# Mutating a two-helix minibinder against a head decoration protein

A leucine, flanked by a lysine and a glycine, stands in a loop of the head decoration protein from Hyphomicrobiales. The surrounding site is mostly loops and rich in acidic residues, and a 64-residue minibinder lays two helices against it.

Target sequence: MTTQTMGARDEEFILAELDGALSRSNATLKLGENLAAGTVLEDDGAGKLIACSGDLNTAGDELVTPVAGILCRTTDATDADTDVAILDATSAVKDDLVVYPTESTAGGEKVAVVASLLALGIKVR

Starting binder: SMKEVALVLKLIRKDGRWLKKMMARVEATEDEEKREKLFEDVMKNHMEVMEASEKRMKEIEARQ

Co-folded model of the target and the binder:
Amino acid sequence: MTTQTMGARDEEFILAELDGALSRSNATLKLGENLAAGTVLEDDGAGKLIACSGDLNTAGDELVTPVAGILCRTTDATDADTDVAILDATSAVKDDLVVYPTESTAGGEKVAVVASLLALGIKVR
Amino acid sequence: SMKEVALVLKLIRKDGRWLKKMMARVEATEDEEKREKLFEDVMKNHMEVMEASEKRMKEIEARQ
Repeated sequence: MTTQTMGARDEEFILAELDGALSRSNATLKLGENLAAGTVLEDDGAGKLIACSGDLNTAGDELVTPVAGILCRTTDATDADTDVAILDATSAVKDDLVVYPTESTAGGEKVAVVASLLALGIKVR
Repeated sequence: SMKEVALVLKLIRKDGRWLKKMMARVEATEDEEKREKLFEDVMKNHMEVMEASEKRMKEIEARQ
């Protein structure tokens, strides 16, 4: 059975952006990540991207690592560092299609992620 | 500053969690050649984070 990918689901989370080149950047998804389009990303400290952890500072009001962007297309980097496109500037996205950190059960983590996205110019709607 | 040091320490902890996950994957890889290649890539990635963290800590200390 051949599995077909629906390309429209990639980038489906994007409601609006500047001319595509202006709201996007090229980046590297780190070895071991296998992530869906719409996943919020953070820098690993060495310039590669991983799924945003949602970890908050001691005060509980800011992310330890700010959001670097949102993954534009579903990407499997299980076996190797993989080149990706990310949304990291002036844009608007659909809240229900954004993939937030899996341990954002306290609510404070999602609020901090949304604030970090806004700091990039990405409005969540 | 103390905020900058705290950030570096948290990044080191995140790298530690990533490394733990990846070493479990290395151990689970049955094909010897694939396992060895994966291990080498995992260690290279880990060392890059540790080197970046050390460089940042030295820069923070130099400003104090």

All structures and binding effects here are computed, and none is measured. Each candidate mutates the baseline, meaning the best design so far, and is compared with it. Mutations are always in the binder.

## K21->A + L38->I

K21, on helix 1, only grazes target G32, while L38, on helix 2, rests against target L31. With both mutations, the binder is predicted to rank below the baseline.

A21 makes no lasting contact, and I38 leaves L31 and just brushes target D79. Lost hydrophobic cover may outweigh a new salt bridge from binder K34 to D79.

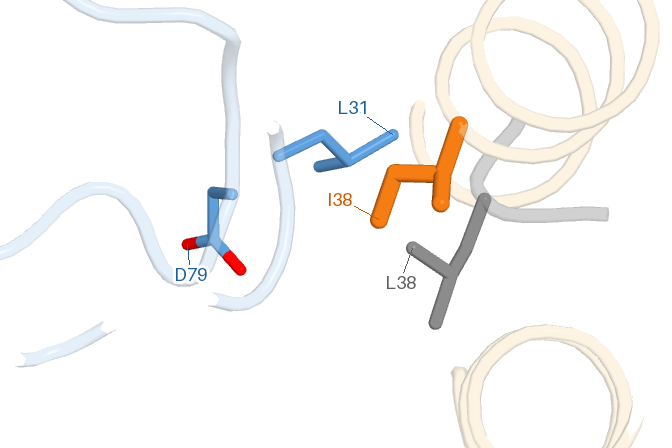
L38->I near target L31 and D79, with the old side chain gray, the new one orange and target residues blue. Throughout, dashed lines are the polar contacts of just the one model drawn; the text goes by what most predictions agree on, which may be fewer bonds.

## W18->Q + N45->R

W18 lies against target K30 and L31 and hydrogen-bonds to the L31 backbone. N45 touches K30 and hydrogen-bonds to target K48. Following these mutations, predicted binding is sharply reduced.

The binder cannot be placed reliably. Removing an aromatic ring and bringing a positive charge toward two lysines are both plausible causes.

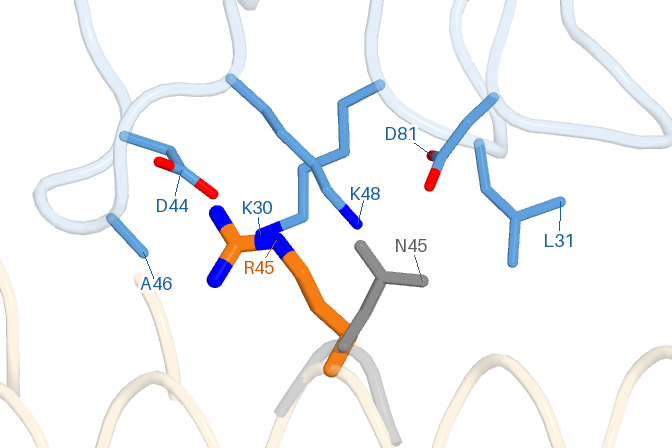
N45->R laid onto the earlier pose, near target K30, D44 and K48.

## L7->Y + R25->Q

On helix 1, L7 touches target V64 and R25 leans on target T78. Against the baseline, the pair is predicted to win on binding and is carried forward.

Y7 spans target V64 and T65, Q25 hydrogen-bonds to the T78 backbone, and binder K21 now bonds to the target G32 backbone. Broader packing and added backbone bonds could each contribute.

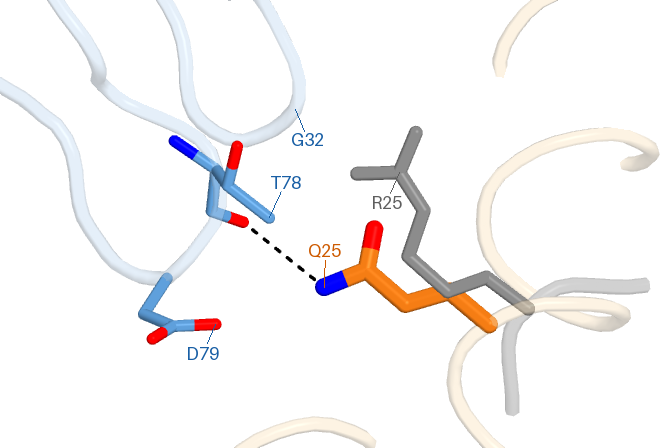
R25->Q beside target G32, T78 and D79.

## K21->N + M22->F

K21 bonds to the target G32 backbone, and M22 sits against target L31 and G32. The combination is likely a large setback for predicted binding.

No dependable pose emerges. Asparagine may be too short to reach the backbone, or a rigid ring may fit poorly where flexible methionine lies.

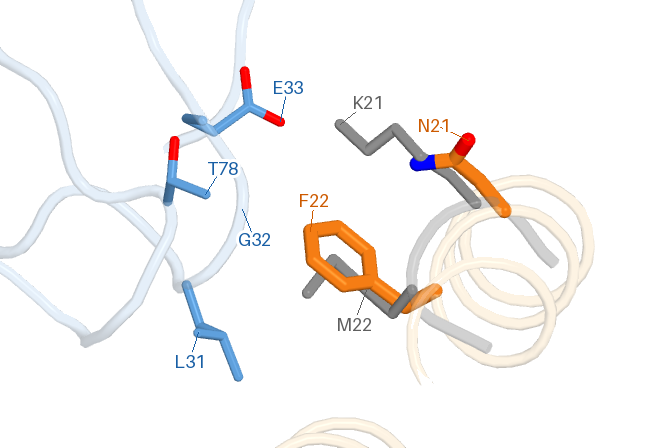
M22->F and K21->N near target L31, G32 and E33.

## Q25->H + N45->R

Q25 bonds to the target T78 backbone, and N45 meets target K30 and K48. Mutating both greatly weakens modelled binding.

The binder's placement becomes uncertain. Both candidates carrying R45 fare this way, which casts suspicion on a long, positive side chain between the lysines, though neither isolates it.

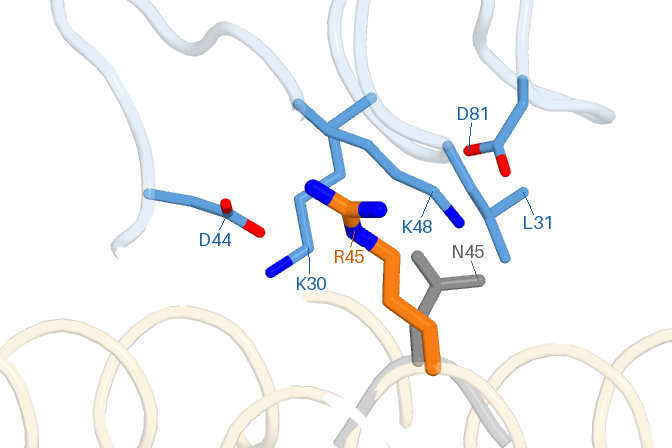
N45->R superimposed on the earlier pose, among target K30, D44 and K48.

## Y7->L + Q25->H

Y7 covers target V64 and T65, and Q25 holds the target T78 backbone. With these mutations, the binder is expected to rank alongside the baseline, which stays.

L7 touches only V64. H25 rests on T78 and hydrogen-bonds to target D79, which binder K34 and L38 also engage. These gains may offset the smaller footprint at position 7.

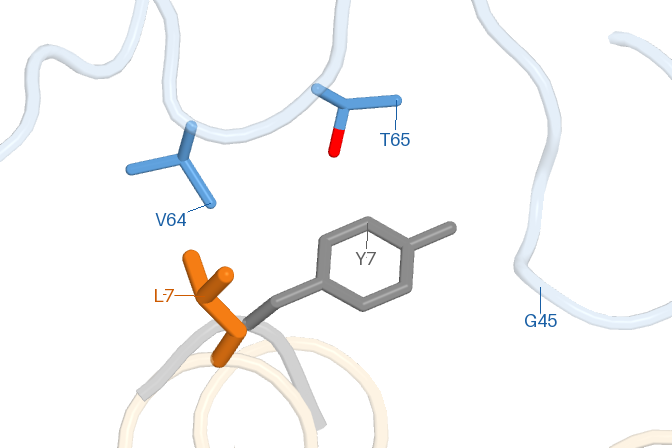
Y7->L beside target V64 and T65.

## Y7->N + Q25->N

The same contacts are in play: Y7 with target V64 and T65, and Q25 with target T78. Following the double change to asparagine, computed binding is reduced.

N7 keeps only V64, N25 finds no stable partner, and binder L11 leaves target G45. The shorter side chains probably lack reach, and new contacts from binder K10 and K14 do not make up for it.

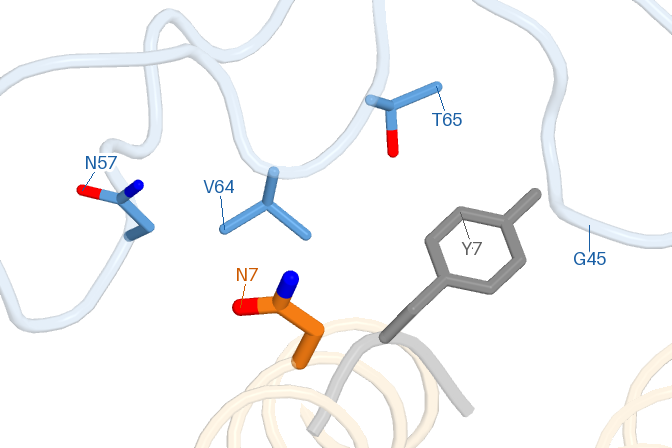
Y7->N near target G45, V64 and T65.

## D15->P + K21->E

D15 skims target K30, and K21 donates a hydrogen bond to the target G32 backbone. Against the baseline, this candidate is predicted to lose heavily.

No trustworthy pose is found. Proline can disrupt helix 1, while glutamate cannot donate that bond and brings negative charge near target E33. Either could be responsible.

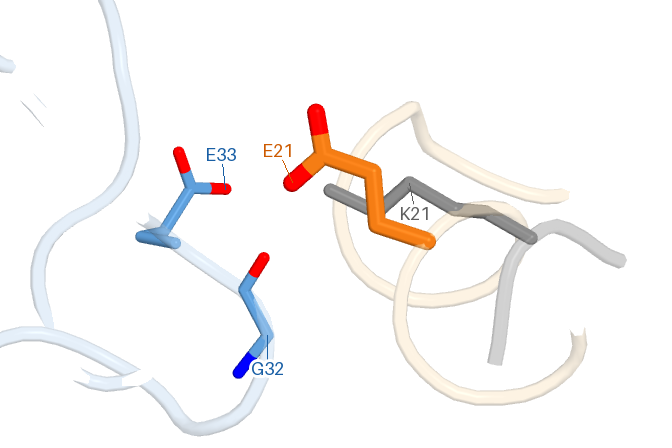
K21->E laid onto the earlier pose, beside target G32 and E33.

## N45->I + E48->F

Both helix 2 residues engage target K48, N45 by a hydrogen bond and E48 by a salt bridge. N45 also touches target K30. The pair is predicted to be a major setback.

The model cannot settle on a placement. Two hydrophobic side chains would leave the charge of K48 without its polar partners, a likely cost.

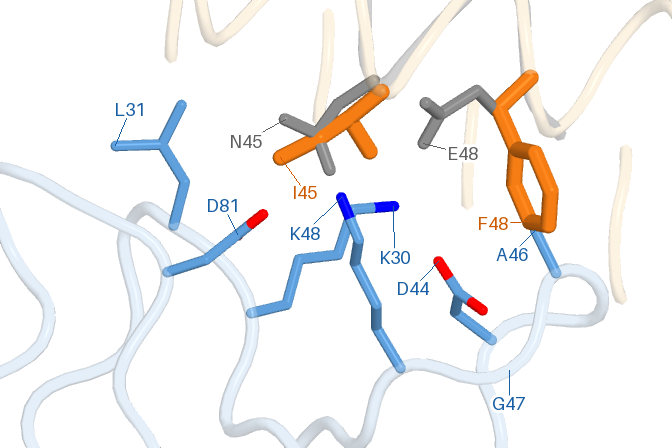
E48->F and N45->I overlaid on the earlier pose, around target K30, A46 and K48.

## L11->Y + Q25->R

L11 lies against target G45, and Q25 bonds to the target T78 backbone. Together, the mutations weaken predicted binding.

Y11 touches target D44 and G45, while R25 keeps the backbone bond and adds a salt bridge to target D79. However, binder Y7 loses target T65 and binder K21 loses target G32. The larger side chains may shift helix 1.

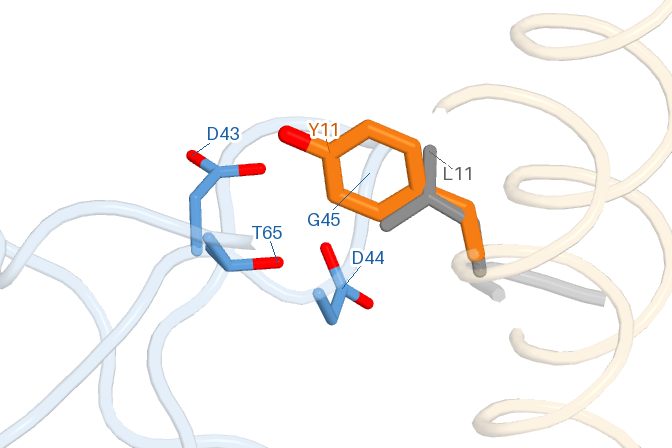
L11->Y near target D43, D44 and G45.

## L11->N + R56->L

L11 and R56, on different helices, both touch target G45, and R56 hydrogen-bonds to its backbone. With both replaced, the binder is predicted to rank above the baseline and takes its place.

N11 still touches G45, while L56 has no persistent contact. Binder K10 gains a salt bridge to target D55, and binder K14 bonds to the target D43 backbone. Less bulk around G45 may let helix 1 settle, though the mutations share the credit.

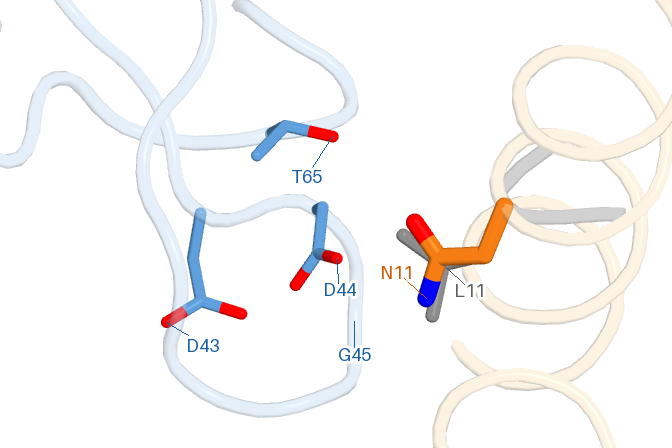
L11->N beside target D43, D44 and G45.

## V49->I

V49, on helix 2, is in marginal contact with target K30, D44 and A46. Following the mutation, predicted binding is essentially unaltered, and V49 stays.

I49 sits against target D44, G45 and A46. The extra methyl group fits, but this fairly polar loop seems to offer it little reward.

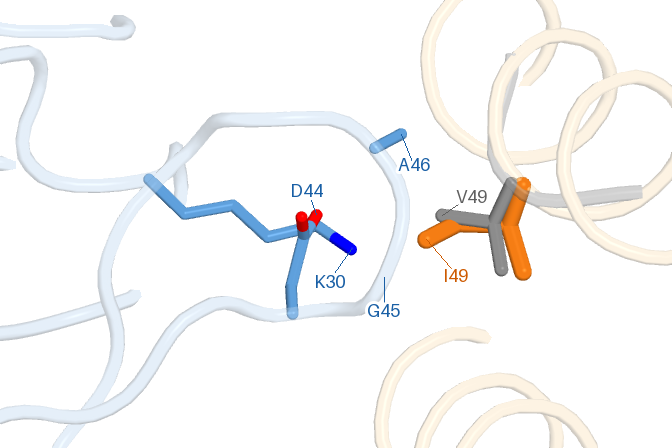
V49->I against target D44, G45 and A46.

## A6->W + M22->H

A6 hardly reaches target V64, while M22 covers target L31 and G32. Against the baseline, the pair loses by a wide margin in computed binding.

W6 remains peripheral, and H22 touches the same residues as methionine. Yet binder K21 loses its bond to G32, and binder Q25 its bonds to target T78 and D79. A ring at position 22 may displace these neighbors, consistent with the F22 candidate, although neither ring is tested alone.

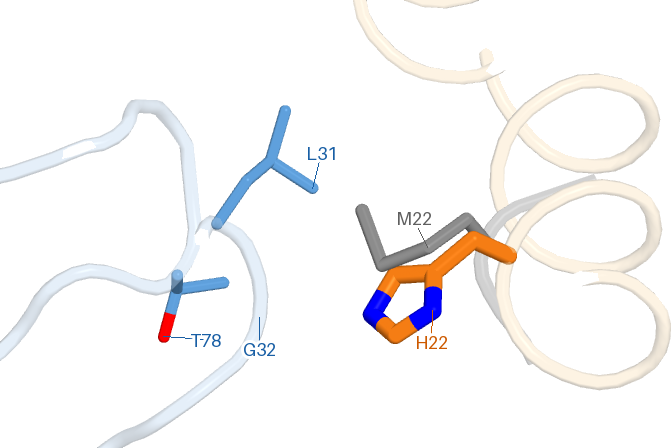
M22->H near target L31, G32 and T78.

## K10->N

K10 touches target D55 and V64 and forms a salt bridge with D55. The mutation is predicted to be an improvement and joins the baseline.

N10 keeps both contacts and hydrogen-bonds to D55. Binder R17 takes over the salt bridge, and binder K21 gains one with target E33, although binder Q25 lets go of target D79. The compact amide probably satisfies D55 while leaving room for arginine.

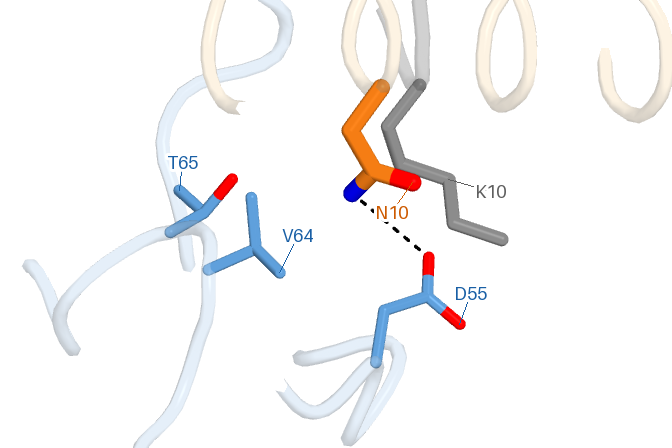
K10->N beside target D55 and V64.

## V42->R + E48->W

V42 grazes target L31, and E48 pairs with target K48. These mutations severely weaken predicted binding.

R42 bonds to the target T78 backbone, but W48 gives up the salt bridge and scarcely reaches target A46. Binder M22 also leaves L31, and binder K21 loses its bond to target G32. The lost charge pair and the rearrangement around L31 may both matter.

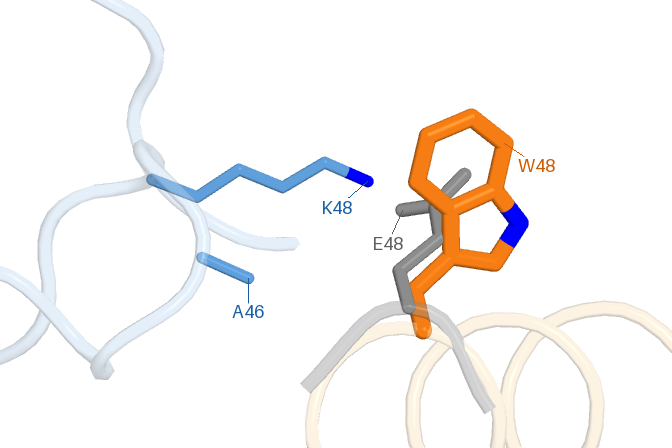
E48->W near target A46 and K48.

## Q25->H + A52->E

Q25 bonds to the target T78 backbone, and A52 touches target A46. With both mutations, the binder is expected to rank level with the baseline, so neither is kept.

H25 again rests on T78 and bonds to target D79, apparently a fair exchange. E52 touches A46 without finding a charged partner.

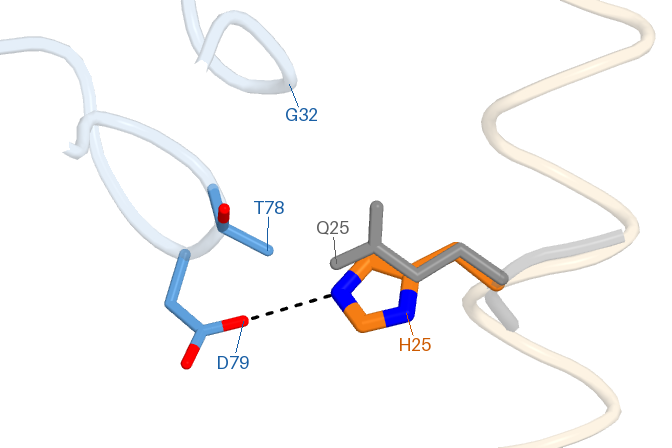
Q25->H beside target T78 and D79.

## W18->Y

W18 covers target K30 and L31 and bonds to the L31 backbone. Following the mutation, modelled binding is about the same, and W18 remains.

Y18 loses the packing against L31 but keeps K30 and the backbone bond. An aromatic ring bearing a hydrogen-bond donor appears sufficient.

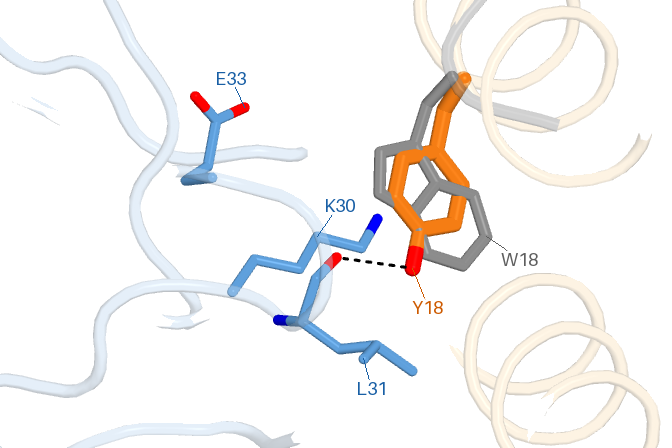
W18->Y beside target K30 and L31.

## The resulting design

The best design carries L7->Y + K10->N + L11->N + R25->Q + R56->L. It is predicted to bind far better than the start, and its interface is modelled with confidence.

Final binder: SMKEVAYVLNNIRKDGRWLKKMMAQVEATEDEEKREKLFEDVMKNHMEVMEASEKLMKEIEARQ

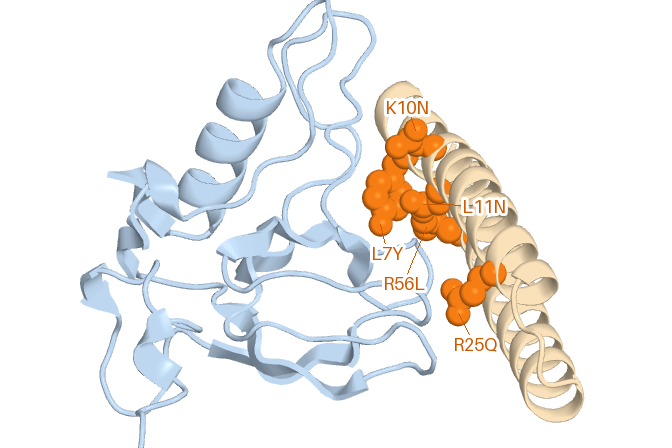
The whole final complex, with the target pale blue, the binder pale orange and side chains that differ from the start as orange spheres.

## What the target wants

Around target K30, L31 and G32, the predictions favor tryptophan or tyrosine at binder position 18, methionine at 22, leucine at 38 and lysine at 21. At target K48, they favor polar partners, N45 and E48. Much of this evidence comes from paired mutations.

Toward the acidic residues, the favored design places binder K14 at target E42, and N10 with R17 at target D55. Asparagine at 10 is the one gain traced to a single mutation. Tyrosine at 7 reaches target T65, and compact N11, introduced with L56, suits target G45. Glutamine or histidine at 25 serves the loop around target T78.

The predictions argue against rings at 22, arginine at 45, hydrophobic replacements facing K48, and proline within helix 1. Extra contacts from larger side chains are a poor guide when they cost the hydrogen bonds to the target's backbone.